Target, 4-carboxymuconolactone decarboxylase: MSTKPTAARDSFGAVAPKLAELSDEVLFGDVWERPQLSKRDRSLVTCAALIALGKPEQMNFHFPRAVENGVTREELIELVTHLAFYAGWPNAMSAVTKFKELFLAESESESE

Starting nanobody: QVQLVESGGGLVQAGGSLRLSCAASGRDYIINRLGWFRQAPGKERDIVAAIRVLIGRTYYADSVKGRFTISRDNAKNTVYLQMNSLKPEDTAVYYCNAEVSEPPFGFKTSSWGQGTQVTVSS

The site is mostly helical. In the starting model, the nanobody's CDR3 lies against target A7, S11, F12, F28, N60 and F61. CDR1 reaches target F61, P64 and R65, and CDR2 meets P64, R73 and the stretch from E101 to E106. Numbering is sequential along each chain, not an antibody scheme. Every structure and outcome here is computed, with no binding measured in the lab. Each design is compared with the template, the best sequence so far, and changes always refer to nanobody residues.

The first design makes S101->Q in CDR3, and predicted binding is weaker. The serine packs against target N60, while the glutamine cannot be placed reliably. A longer side chain may not fit there.

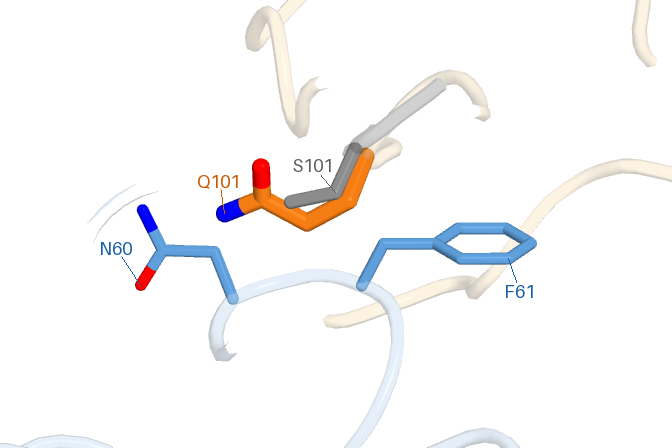
S101->Q beside target N60 and F61, with the old side chain gray, the new one orange and target residues blue. Here and below, any dashes link polar atoms that lie close in one sampled model; only those that persist from model to model count as bonds in the text.

Y29->F in CDR1 with R52->H in CDR2 scores below the template. Y29 packs on target A7 and hydrogen bonds to D10, and R52 bonds to the backbone of target E101. Phenylalanine lacks the hydroxyl and histidine has less reach, but the model is too uncertain to show which matters.

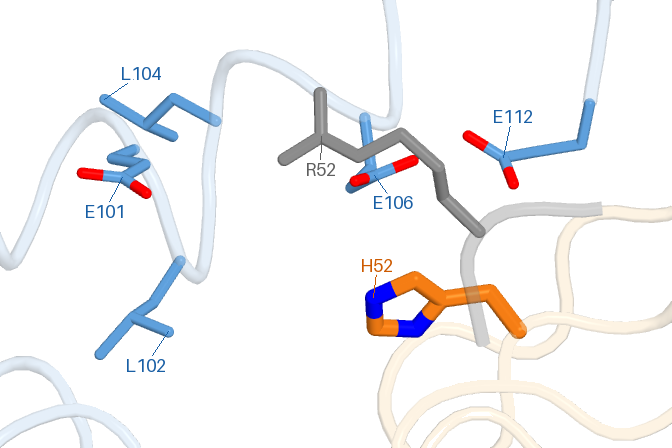
R52->H with target E101, L102 and L104.

With E102->L and P104->L in CDR3, the modelled interface improves. Position 102 gives up its hydrogen bond to target S11 and only grazes S11 and F61. Leucine at 104 keeps the proline's packing on target F12 and F28 and adds A8. Better filling of this hydrophobic patch is a plausible reason, although the changes are not separated. Both enter the template.

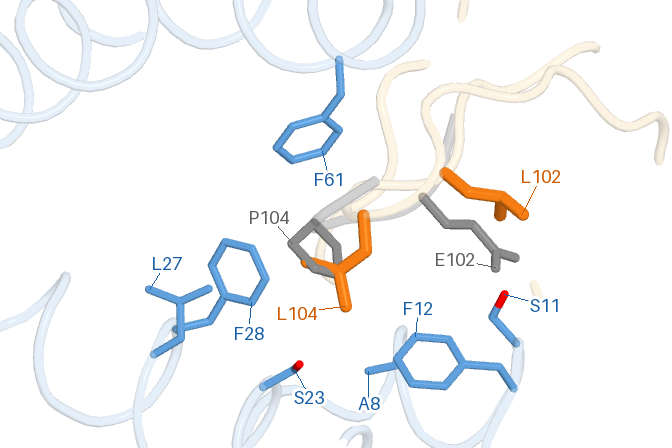
P104->L and E102->L among target A8, S11, F12, F28 and F61.

R52->K plus I55->E in CDR2 is predicted to be deleterious. R52 makes only light contact in this template, whereas I55 packs on target F103 and A105. Neither replacement settles into a trustworthy position. A carboxylate would be a poor match for those nonpolar neighbors, which may account for the loss.

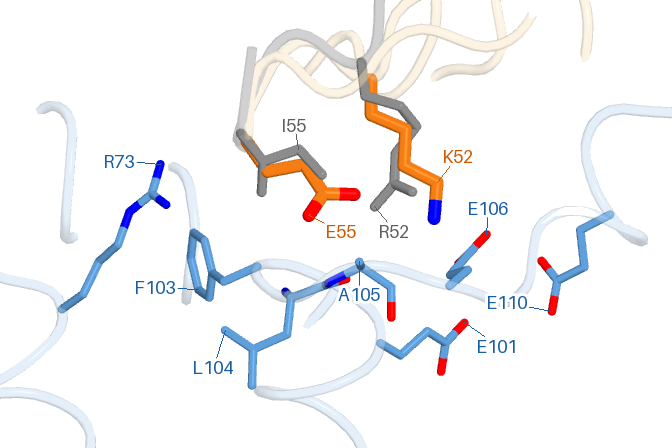
I55->E and R52->K near target E101, F103 and A105.

Next come L54->F in CDR2 and L102->E in CDR3, and predicted binding is much stronger. The phenylalanine keeps the packing on target P64 and L102 and the backbone hydrogen bond to R73, and it also reaches target F103. The restored glutamate packs on target S11, and nanobody L104 picks up target S23. An aromatic ring should suit the proline and phenylalanine around position 54, but either change could contribute. This becomes the template.

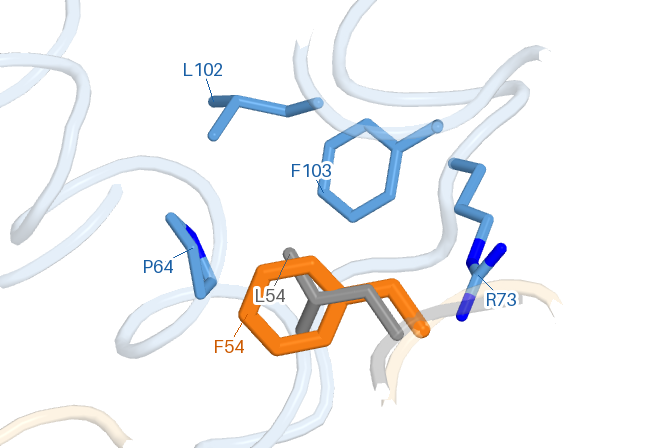
L54->F with target P64, R73, L102 and F103.

The design carrying I30->L in CDR1 and F54->P is predicted to bind far more weakly. I30 normally sits on target F61, P64 and R65, and the model gives no dependable pose for either new residue. Proline removes the ring at 54 and constrains the backbone, while leucine moves the branch point at 30, so neighboring anchors may be disturbed together.

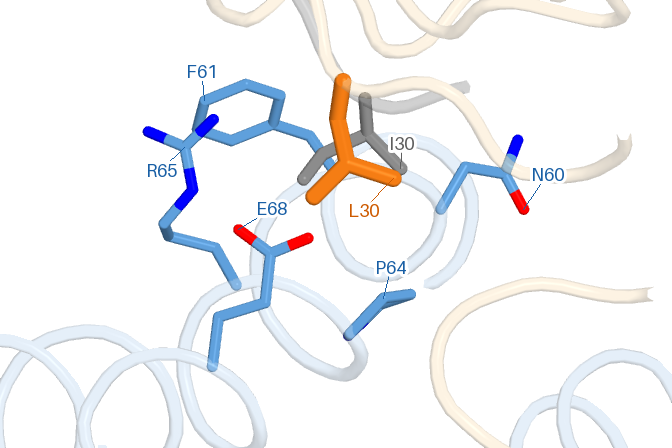
I30->L beside target F61, P64 and R65.

F105->R in CDR3 is predicted to be neutral. Packing on target F12 gives way to hydrogen bonds with S11 and its backbone, while the backbone bond to Q58 survives. CDR1 gains contacts with target P5 and F28, and nanobody L104 loses S23. The exchanges seem to balance, and the template keeps F105.

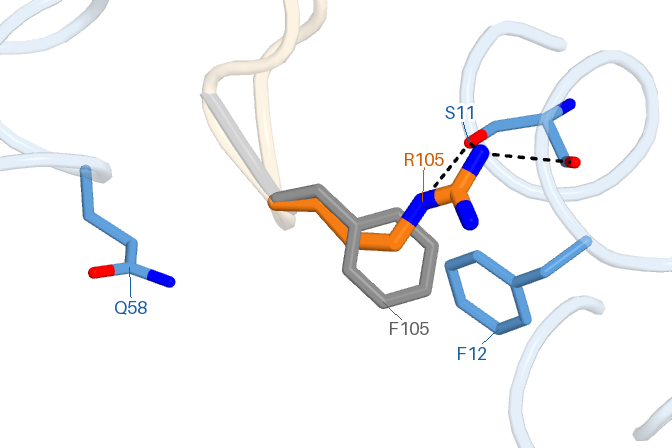
F105->R with target S11, F12 and Q58.

When Y29->D is combined with R57->Y in CDR2, the modelled interface deteriorates sharply. The tyrosine at 29 packs on target A7, but aspartate only brushes A7, F61 and R65. Position 57 goes from faint contact with target A105 and E108 to nothing stable. Losing the ring and putting a negative charge near target D10 could both hurt, though position 57 cannot be excluded.

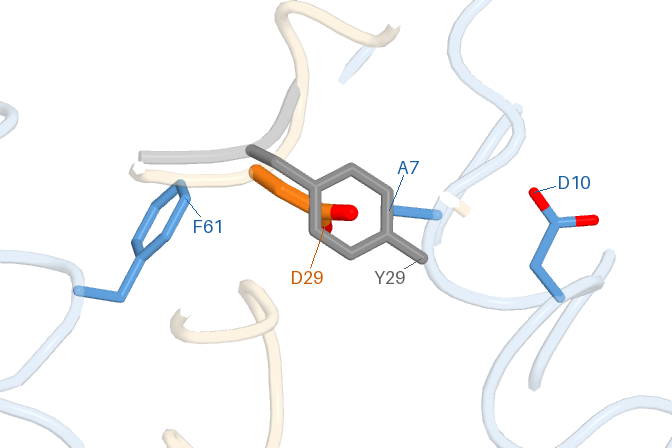
Y29->D near target A7, D10 and F61.

R52->K with F54->L scores below the template. Lysine still bonds to the backbone of target E101, and leucine keeps the same partners as phenylalanine, so the contacts do not explain the drop. It is consistent with a preference for the larger ring at 54, but the lysine may share responsibility.

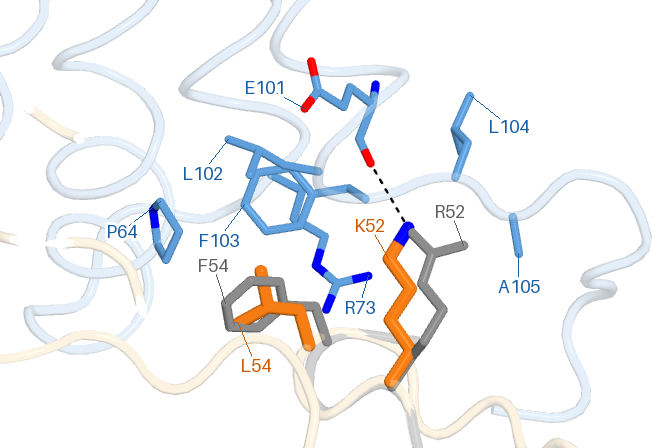
F54->L and R52->K with target P64, R73, E101, L102 and F103.

For I30->A and N32->G, both in CDR1, predicted binding is much weaker. Alanine holds on to target F61 but loses P64 and R65, and glycine drops the asparagine's slight contact with N60. Nanobody F54 also loses target L102. New backbone-mediated bonds from Y29 and S101 to target R65 and N60 apparently cannot make up for the lost side chains.

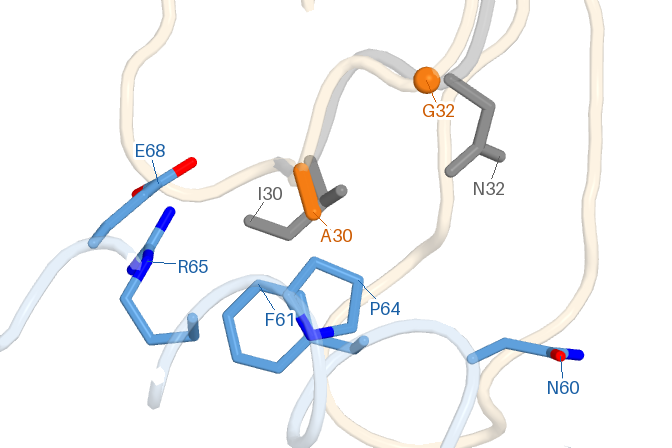
I30->A and N32->G facing target N60, F61, P64 and R65.

L104->Y alone is predicted to be deleterious. Tyrosine keeps target A8, S23 and F28, adds L27 and hydrogen bonds to the S23 backbone, but loses F12. Leucine's shape probably fits this patch better, and an extra hydrogen bond does not guarantee a gain.

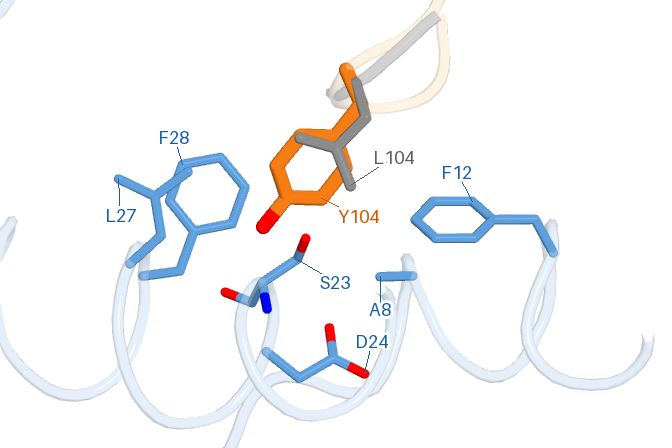
L104->Y among target A8, F12, S23, L27 and F28.

I55->M together with G106->R in CDR3 scores far below the template. Methionine retains the packing on target F103, L104 and A105. Arginine contacts target E57 but forfeits the glycine's backbone hydrogen bond to N60. Nanobody F54, P103 and L104 lose target L102, A7 and A8 respectively, despite new CDR1 contacts. This suggests that replacing glycine shifts CDR3, although the methionine is not tested separately.

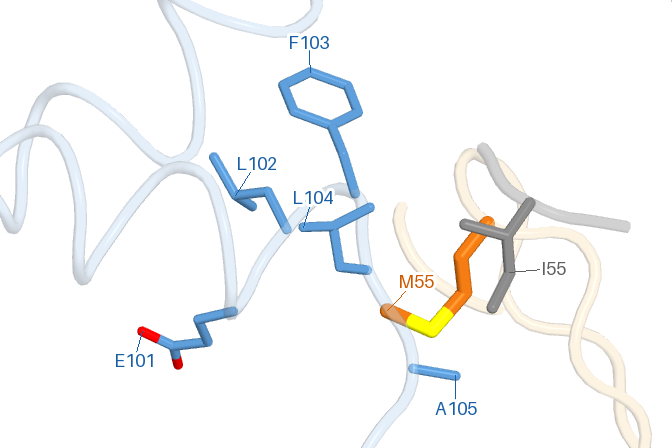
I55->M beside target F103, L104 and A105.

With N32->H, the nanobody is predicted to bind more tightly. Where asparagine hardly reaches target N60, histidine packs against it and hydrogen bonds to its backbone. Nanobody S101 gains a bond to that backbone too, and K108 now packs on N60, while nanobody L104 loses target S23. The imidazole seems to supply both the reach and the polarity this spot needs. H32 joins the template.

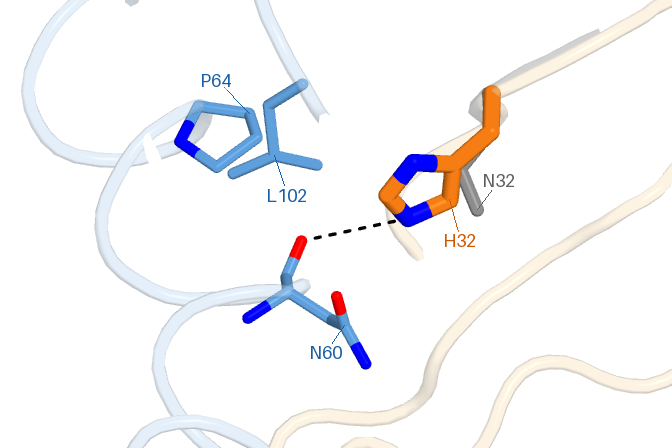
N32->H with target N60, P64 and L102.

D28->N in CDR1 scores level with the template. Aspartate only skims target F61 and R65, whereas asparagine packs on P5 and F28 and hydrogen bonds to R65. Other contacts appear too, but nanobody P103 and L104 lose target A7 and A8, which may cancel the gains. D28 stays.

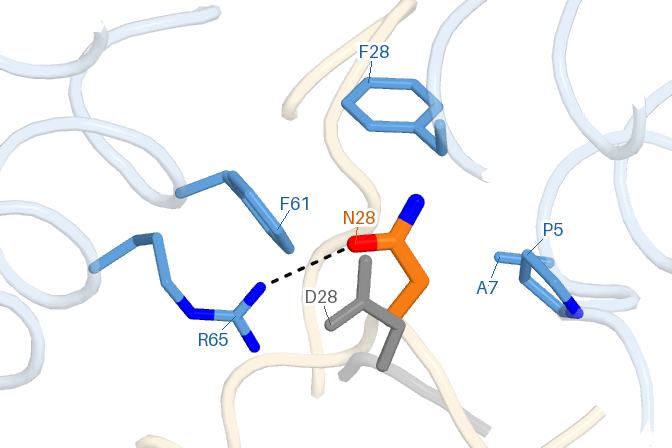
D28->N among target P5, F28, F61 and R65.

Pairing D28->N with S110->D in CDR3 leaves predicted binding about the same. N28 makes the contacts just described, and CDR3 again loses target A7 and A8. Neither residue at nanobody position 110 has a lasting target contact, which fits the lack of effect. Neither change is kept.

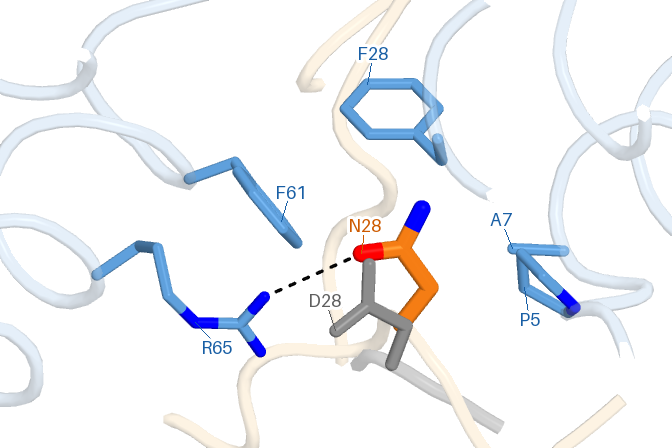
D28->N with target P5, A7, F28 and R65.

R52->Y is predicted to be neutral. The hydrogen bond to the backbone of target E101 disappears, and tyrosine finds no stable partner. That bond therefore looks dispensable here, which cautions against blaming position 52 for the earlier paired losses. The template retains arginine.

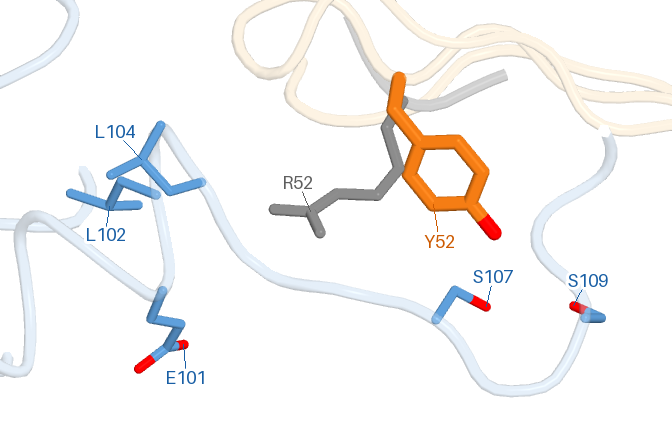
R52->Y near target E101, L102 and L104.

With H32->I, the modelled interface deteriorates greatly. Both the packing on target N60 and the bond to its backbone vanish, and nanobody L104 regaining target S23 does not compensate. Isoleucine's side chain cannot hydrogen bond, supporting the inference that position 32 needs a polar group able to reach N60.

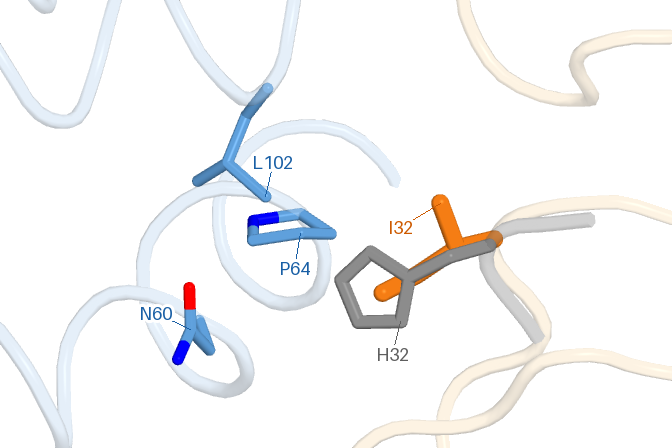
H32->I beside target N60, P64 and L102.

The best design overall carries N32->H, L54->F and P104->L, with position 102 back at its original glutamate. It scores far above the start, and its predicted interface is moderately confident.

Final nanobody: QVQLVESGGGLVQAGGSLRLSCAASGRDYIIHRLGWFRQAPGKERDIVAAIRVFIGRTYYADSVKGRFTISRDNAKNTVYLQMNSLKPEDTAVYYCNAEVSEPLFGFKTSSWGQGTQVTVSS

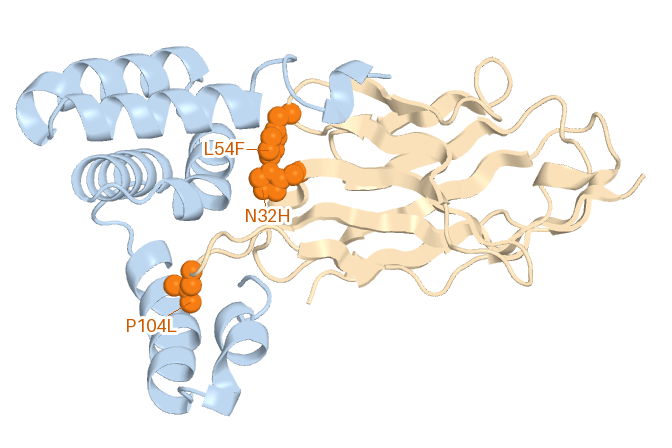
The final complex, with the target pale blue, the nanobody pale orange and side chains that differ from the start as orange spheres.

The predictions favor a binder that surrounds target N60 with hydrogen bonds and covers the hydrophobic patches on either side. At N60, that means histidine at nanobody position 32, a small serine at 101 and probably glycine at 106. Against target A8, F12 and F28, they favor leucine at 104 over tyrosine. Against target P64 and F103, they point to phenylalanine at 54, with isoleucine at 55 alongside. I30 on target F61, P64 and R65 and Y29 on A7 also look worth keeping, although the evidence for 29, 30, 54, 55 and 106 comes only from paired changes.

There is some modelled freedom at nanobody positions 28, 52, 105 and 110. The clearest things to avoid are isoleucine at 32, glutamine at 101 and tyrosine at 104. More tentatively, the predictions discourage acidic residues at 29 or 55, smaller side chains at 30 or 54, and bulk at 106.